# Fitting a nanobody to archaeal RepA

How does a binder cover greasy side chains without stranding the charges beside them? This site on the archaeal replication protein RepA mixes valines and exposed backbone with acids and lysines, across strands, loops and a helical stretch. Burying that surface strips away water, so its polar groups need new partners.

The target sequence: MEGIWLRRLPGVEREIAKITGEEHRVSVLGVVVERDEINNSALIDDGTGRAVAYFSTEQDFNLAREGKVVRVIGKVRKDENVEIDVEIIQDMSKLDIGLYEQVKYVISKIQG

The starting nanobody: EVQLVESGGGLVQAGGSLRLSCVASGIDSGLNAMAWYRQPPGNERDWVATIVLDTLFYADSVKGRFTVSRDNAKNTLYLQMNSLEPEDTATYYCWDVGREIWGQGTLVTVSS

Numbering runs sequentially along each chain, without an antibody scheme. All structures and binding effects here come from computation, not experiment. Each step mutates the parent, meaning the best design so far, and mutated residues always belong to the binder.

## Step 1: T50Y

Problem: Thr50, in CDR2, rests against target Val31 and hydrogen bonds to the backbone of target Gly67. Does predicted binding go down after T50Y?

Solution: Yes, it goes down, and no reliable pose emerges. A tyrosine ring may be too bulky so close to the target's backbone.

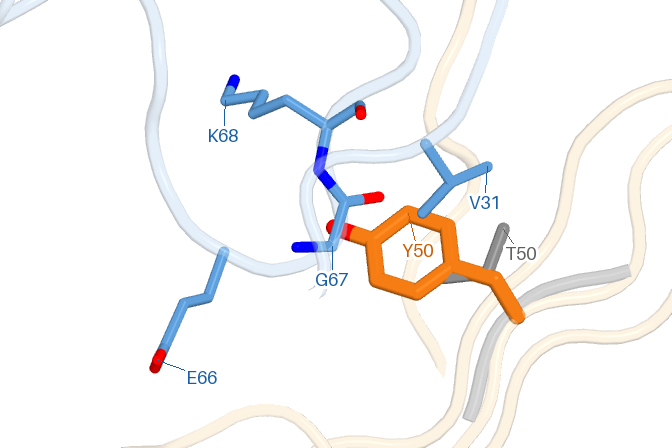
T50Y overlaid on the parent's pose near target Val31 and Gly67, with the old side chain gray, the new one orange and target residues blue. These views use one predicted model apiece and draw its polar contacts as dashes; a bond that most other predictions lack is treated as absent in the text.

## Step 2: F57R/V97N

Problem: Phe57, in CDR2, lies against target Val31, Asp45, Asp46 and Gly47, while Val97, in CDR3, contacts target Ser93. Could F57R/V97N give a tighter predicted hold?

Solution: No, a much looser one, with no trustworthy pose. Arginine might seem suited to the aspartates, but losing the ring's packing could outweigh that. V97N may also contribute.

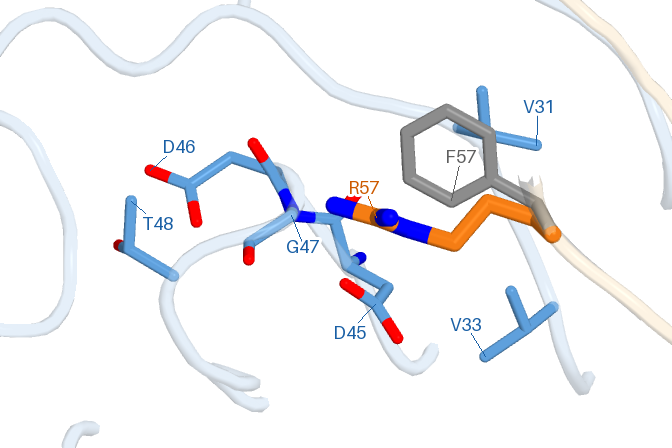
F57R overlaid on the parent's pose near target Val31, Asp45 and Asp46.

## Step 3: T50I/T55I/F57T

Problem: In CDR2, Thr50 meets target Val31 and Gly67, Thr55 grazes target Gly47, and Phe57 covers target Val31 and Asp45 through Gly47. Would T50I/T55I/F57T make the binder better?

Solution: Probably not; it looks far worse, and the model cannot place it confidently. Removing both a hydroxyl and a ring from the contact surface is a plausible cause.

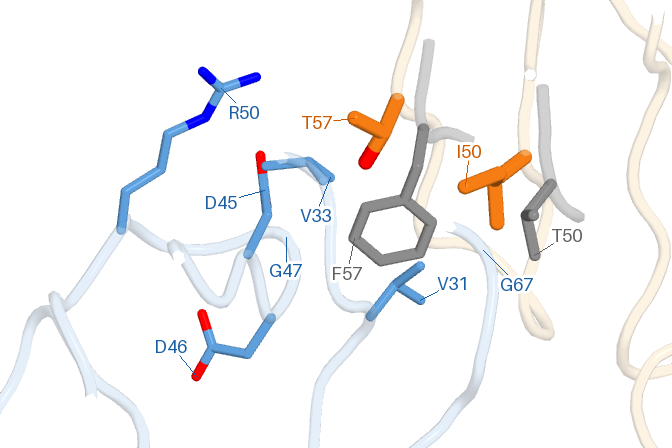
F57T and T50I near target Val31, Asp45 and Gly67.

## Step 4: T50R

Problem: Thr50 still sits against target Val31 and Gly67. Is T50R expected to retain, exceed or fall short of the parent's binding?

Solution: It falls far short, without a dependable pose. Like tyrosine, arginine probably needs more room than this spot offers.

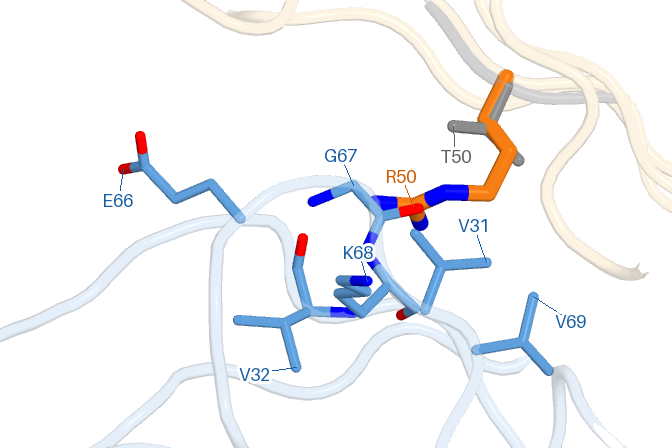
T50R overlaid on the parent's pose near target Val31, Gly67 and Lys68.

## Step 5: A33L

Problem: Ala33, in CDR1, only brushes target Ile97. What does A33L do to predicted binding?

Solution: Binding becomes stronger, and A33L is carried forward. Leu33 itself just grazes target Val69, but binder Leu53 gains contact with target Tyr100, and binder Asp60 forms a salt bridge with target Arg50. The benefit may come from subtly reseating the binder.

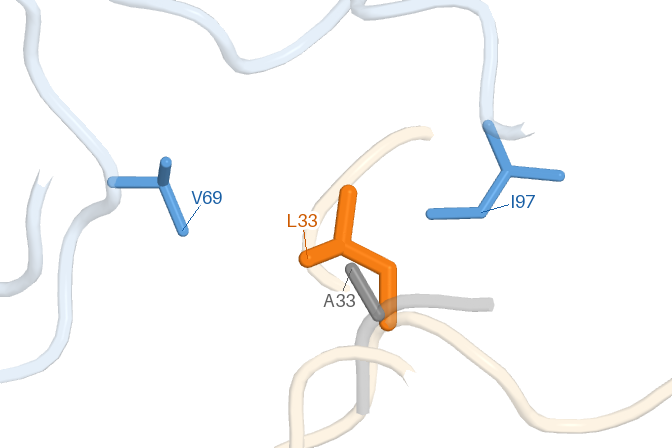
A33L near target Val69 and Ile97.

## Step 6: L53I/T55D/V97D

Problem: Leu53, in CDR2, leans on target Ile97, Tyr100 and Glu101. Thr55 skims target Gly47, and Val97 skims target Ser93. Does predicted binding drop after L53I/T55D/V97D?

Solution: No, it rises, and all three mutations join the parent. Ile53 keeps the same partners, Asp55 hydrogen bonds to target Tyr100, and Asp97 forms a salt bridge with target Lys68. Turning marginal contacts into polar pairings likely helps, though the credit cannot be divided.

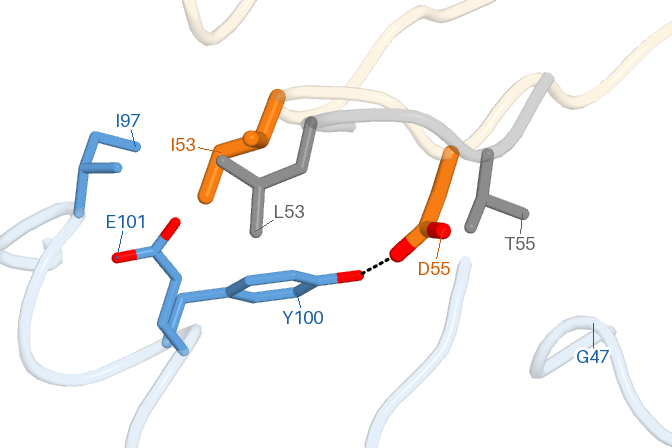
L53I and T55D near target Gly47, Ile97, Tyr100 and Glu101.

## Step 7: L33Y/W95Y

Problem: Leu33 now contacts target Val69 and Ser93, while Trp95, in CDR3, has no steady partner. Could L33Y/W95Y tighten the predicted hold?

Solution: Yes, the hold is tighter, and this variant becomes the parent. Tyr33 spreads across target Met92, Ile97, Tyr100 and Glu101, as binder Ile53 releases target Ile97 and Tyr100. Tyr95 hydrogen bonds to target Lys68, and binder Asp97 adds a bond to the target's Val69 backbone. Broad ring packing and added polar contacts plausibly work together.

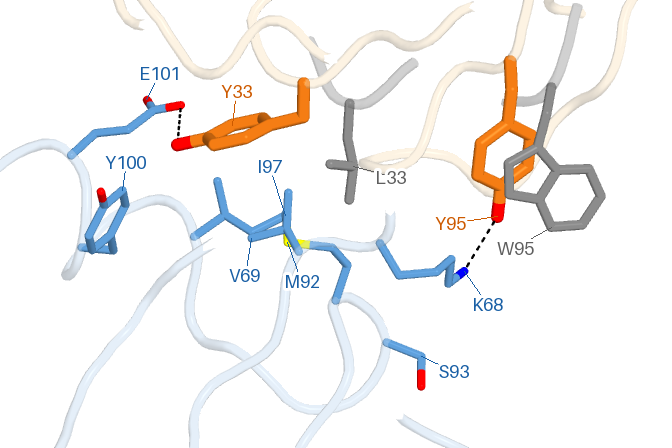
L33Y and W95Y near target Lys68, Met92, Ile97 and Tyr100.

## Step 8: N32P/F57Y

Problem: Asn32, in CDR1, grazes target Glu101, and Phe57 covers target Val31 and Asp45 through Gly47. Would N32P/F57Y improve the binder?

Solution: Probably not; it looks worse. Pro32 meets target Tyr100, and Tyr57 trades packing on target Asp46 and Gly47 for a hydrogen bond to the Gly47 backbone. Binder Asp97 also loses target Met92. The new bond may not repay the lost packing, or proline may strain the loop.

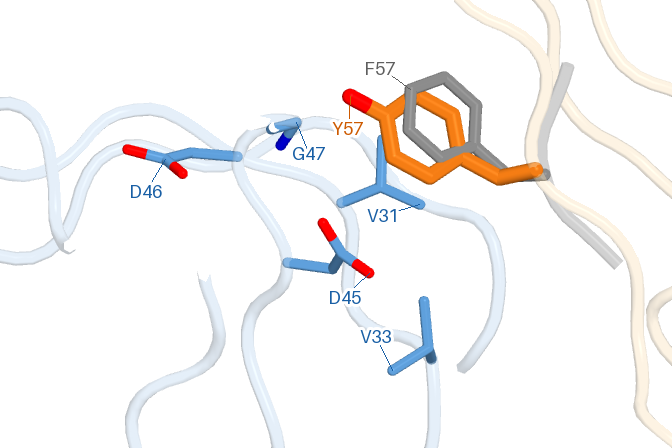
F57Y near target Val31, Asp45 and Gly47.

## Step 9: N32P/Y33A/F57Y

Problem: Between the lightly engaged Asn32 and the target's helical stretch, CDR1 makes most of its contacts through Tyr33. Phe57 covers target Val31 and the Asp46 loop. Should N32P/Y33A/F57Y retain, exceed or fall short of the parent's predicted binding?

Solution: It falls short. Pro32 reaches target Ile97, but Ala33 keeps only target Met92, and Tyr57 only target Val31 and Asp45. A new salt bridge from binder Glu100 to target Lys68 apparently cannot compensate.

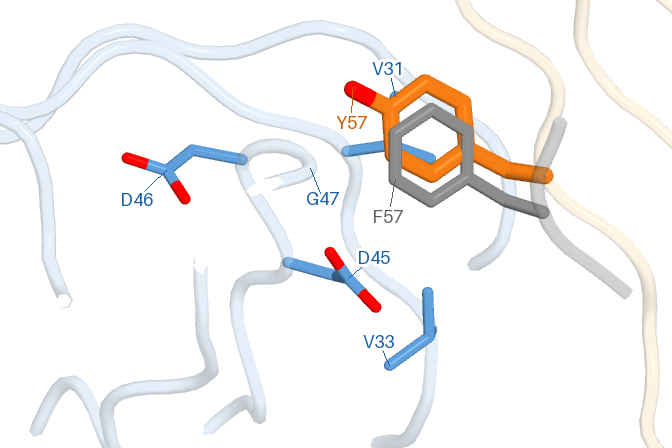
F57Y beside target Val31, Asp45 and Asp46.

## Step 10: Y33L/D55G/F57L

Problem: Tyr33 spans the target's helical stretch, Asp55 now just skims target Asp46 and Gly47, and Phe57 presses on that same loop. How does Y33L/D55G/F57L affect predicted binding?

Solution: Binding becomes much weaker, with no convincing pose. Two rings vanish at once, and glycine may loosen CDR2.

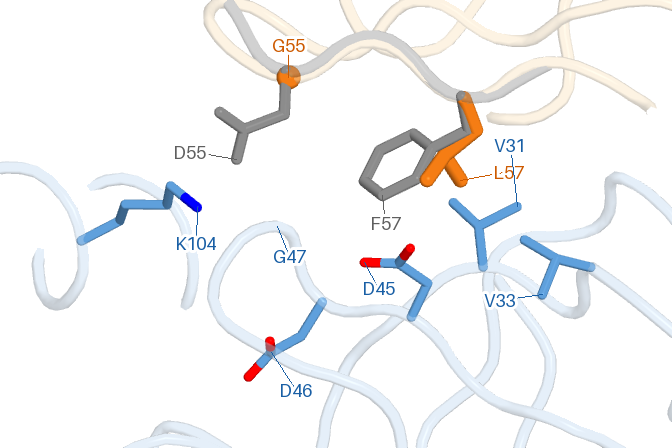
F57L and D55G overlaid on the parent's pose near target Val31, Asp46 and Gly47.

## Step 11: F57T

Problem: Phe57 bridges target Val31, Asp45, Asp46 and Gly47. Does predicted binding go down with F57T alone?

Solution: Yes, sharply. Thr57 reaches only target Val31, and binder Asp97 loses target Met92. This isolated change suggests that the strand and loop need a broad, flat cover, which threonine is too small to supply.

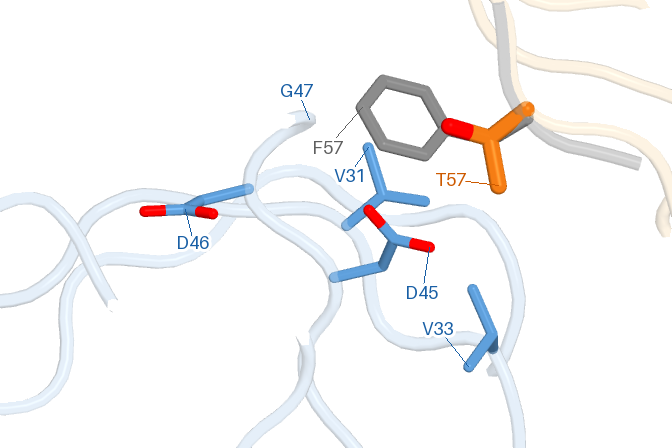
F57T near target Val31 and Asp45 through Gly47.

## Step 12: Y33A/F57Y

Problem: Tyr33 rests on target Met92, Ile97, Tyr100 and Glu101, and Phe57 on target Val31 and Asp45 through Gly47. Could Y33A/F57Y give a tighter modelled grip?

Solution: No, a looser one. The pose shifts, leaving Ala33 on target Ser93 and Tyr57 on target Val31 and Val69. Binder Tyr95 loses its bond to target Lys68. The parent's two rings may jointly set the docking position.

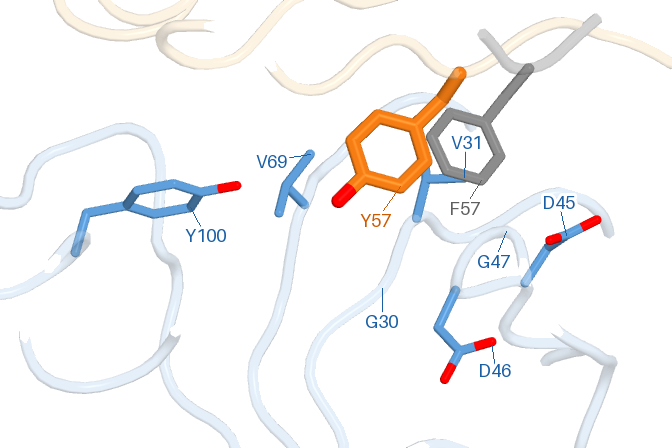
F57Y near target Val31, Asp45 and Val69.

## Step 13: D55N/F57L

Problem: Asp55 brushes target Asp46 and Gly47, where Phe57 also packs. Would D55N/F57L make a better binder?

Solution: Probably not; it looks much worse. Asn55 hydrogen bonds to the target's Asp46 backbone, but Leu57 contacts only target Val31 and Asp45. Hydrophobicity without the ring's shape seems insufficient, although F57L is not tested alone.

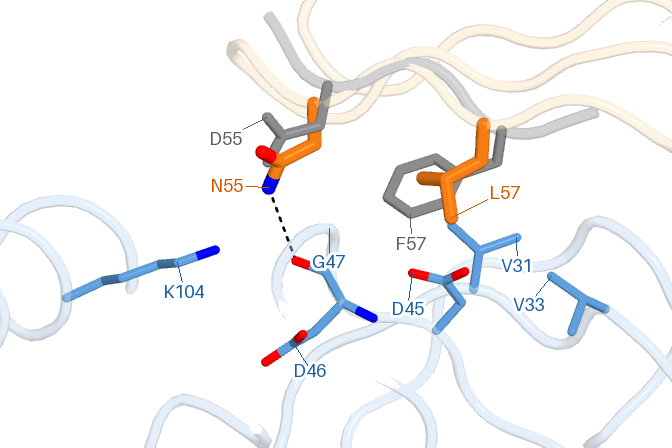
F57L and D55N near target Val31, Asp45 and Asp46.

## Step 14: N32P/F57Y/Y95W

Problem: Asn32 grazes target Glu101, Phe57 covers target Val31 and the Asp46 loop, and Tyr95 hydrogen bonds to target Lys68. Is N32P/F57Y/Y95W predicted to retain, exceed or fall short of the parent's binding?

Solution: It falls well short. Pro32 skims target Ile97, Tyr57 again bonds to the target's Gly47 backbone, and Trp95 hardly reaches target Lys68. Only Y95W separates this from the milder loss in step 8, suggesting that tyrosine's bond to the lysine matters.

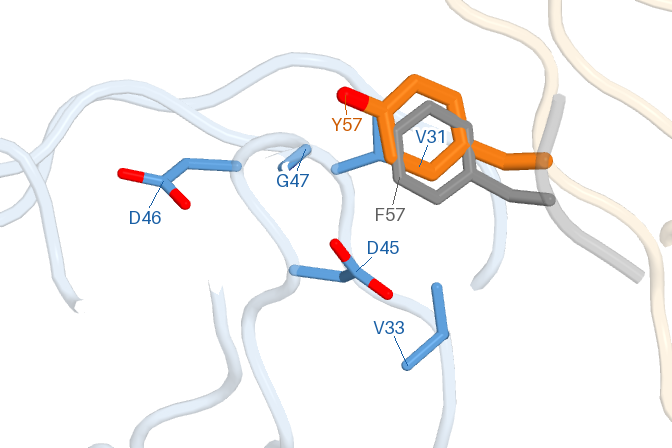
F57Y beside target Val31, Asp46 and Gly47.

## Step 15: Y33F

Problem: Tyr33 contacts target Met92, Ile97, Tyr100 and Glu101. What does removing its hydroxyl with Y33F do to predicted binding?

Solution: Binding becomes weaker. Phe33 leaves target Glu101 and picks up target Val69 and Ser93. Binder Thr50 loses target Val31, and binder Phe57 loses target Asp45 and Gly47. Tyr33 shows no hydrogen bond in the parent, so its hydroxyl may instead help position the ring and, indirectly, CDR2.

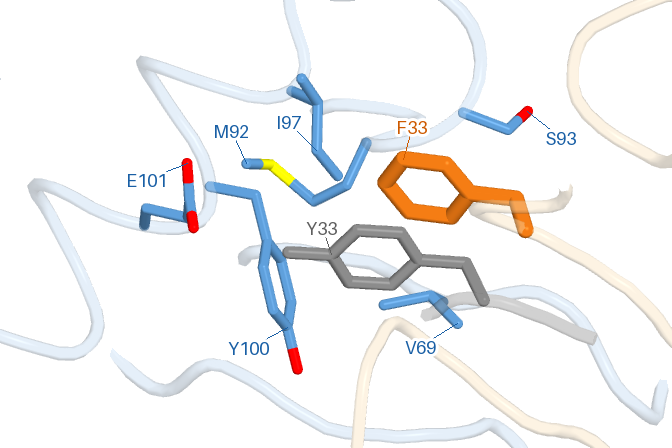
Y33F near target Val69, Met92, Tyr100 and Glu101.

## Step 16: Y33M

Problem: Tyr33 reaches from target Met92 to Glu101. Does predicted binding decline with the flexible side chain of Y33M?

Solution: Yes, it declines. Met33 settles on target Val69, Met92 and Ser93, away from the helix's farther residues. The binder's Thr50, Phe57 and Tyr95 each lose a contact. As with phenylalanine, a different fit here seems to disturb the wider interface.

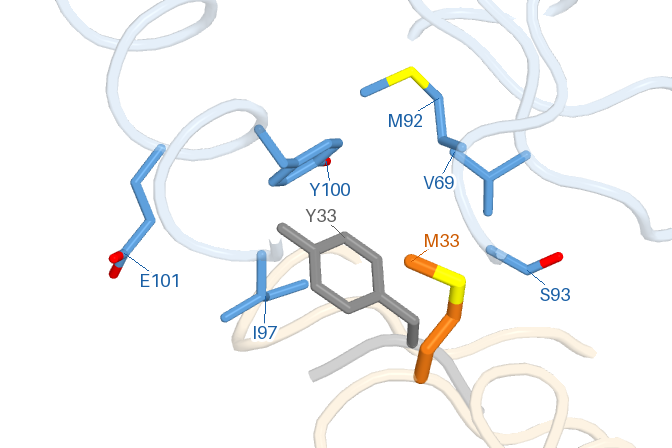
Y33M near target Val69, Met92 and Ser93.

## Step 17: N32G/Y95I/G98A

Problem: Asn32 skims target Glu101, Tyr95 bonds to target Lys68, and Gly98, in CDR3, brushes target Met92 and Ile97. Could N32G/Y95I/G98A tighten the predicted hold?

Solution: No, it is far looser, and the pose shifts. Ile95 finds no steady partner, Gly32 grazes target Ile97, and Ala98 grazes target Ser93 and Lys94. Losing the bond to target Lys68 probably hurts, but the altered loop flexibility could too.

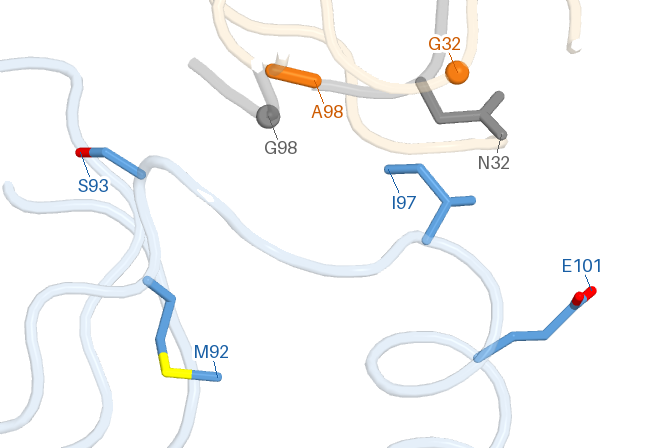
G98A and N32G near target Met92, Ser93, Ile97 and Glu101.

## The final design

The best design comes from step 7 and differs from the start by A33Y/L53I/T55D/W95Y/V97D. Its predicted binding is far better than the starting nanobody's, and its modelled interface is moderately confident.

The final sequence: EVQLVESGGGLVQAGGSLRLSCVASGIDSGLNYMAWYRQPPGNERDWVATIVIDDLFYADSVKGRFTVSRDNAKNTLYLQMNSLEPEDTATYYCYDDGREIWGQGTLVTVSS

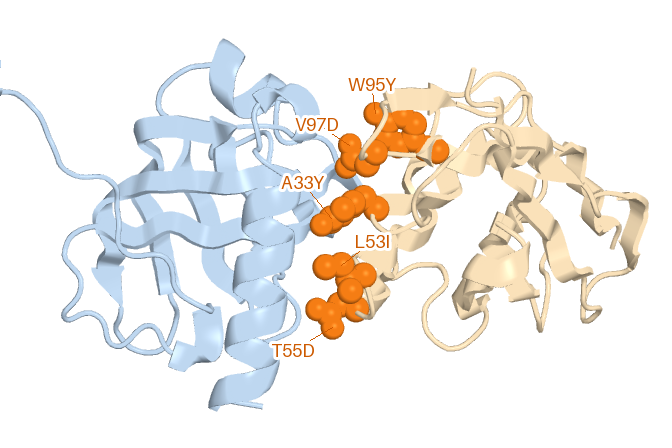
The final complex, with the target pale blue, the binder pale orange and side chains that differ from the start as orange spheres.

## What this target wants

The predictions favor two binder rings: Phe57 over target Val31 and Asp45 through Gly47, and Tyr33 across target Met92, Ile97, Tyr100 and Glu101. They also favor polar partners for target Lys68, supplied by binder Tyr95 and Asp97, though neither is introduced alone.

Small, polar Thr50 suits the binder's approach to target Val31 and Gly67. Nearby, framework Trp47 packs against target Val33, Glu66 and Gly67, and framework Tyr37 bonds to the target's Glu66 backbone. Binder Asp60, Lys63 and Glu100 remain near like charges on the target (Glu34, Arg50 and Asp91, respectively), and mutations there are untested.

The predictions argue against bulk at binder position 50, phenylalanine or methionine in place of Tyr33, and giving up Tyr95. Every variant that replaces Phe57 fares worse, even with tyrosine, though only threonine is tried there by itself.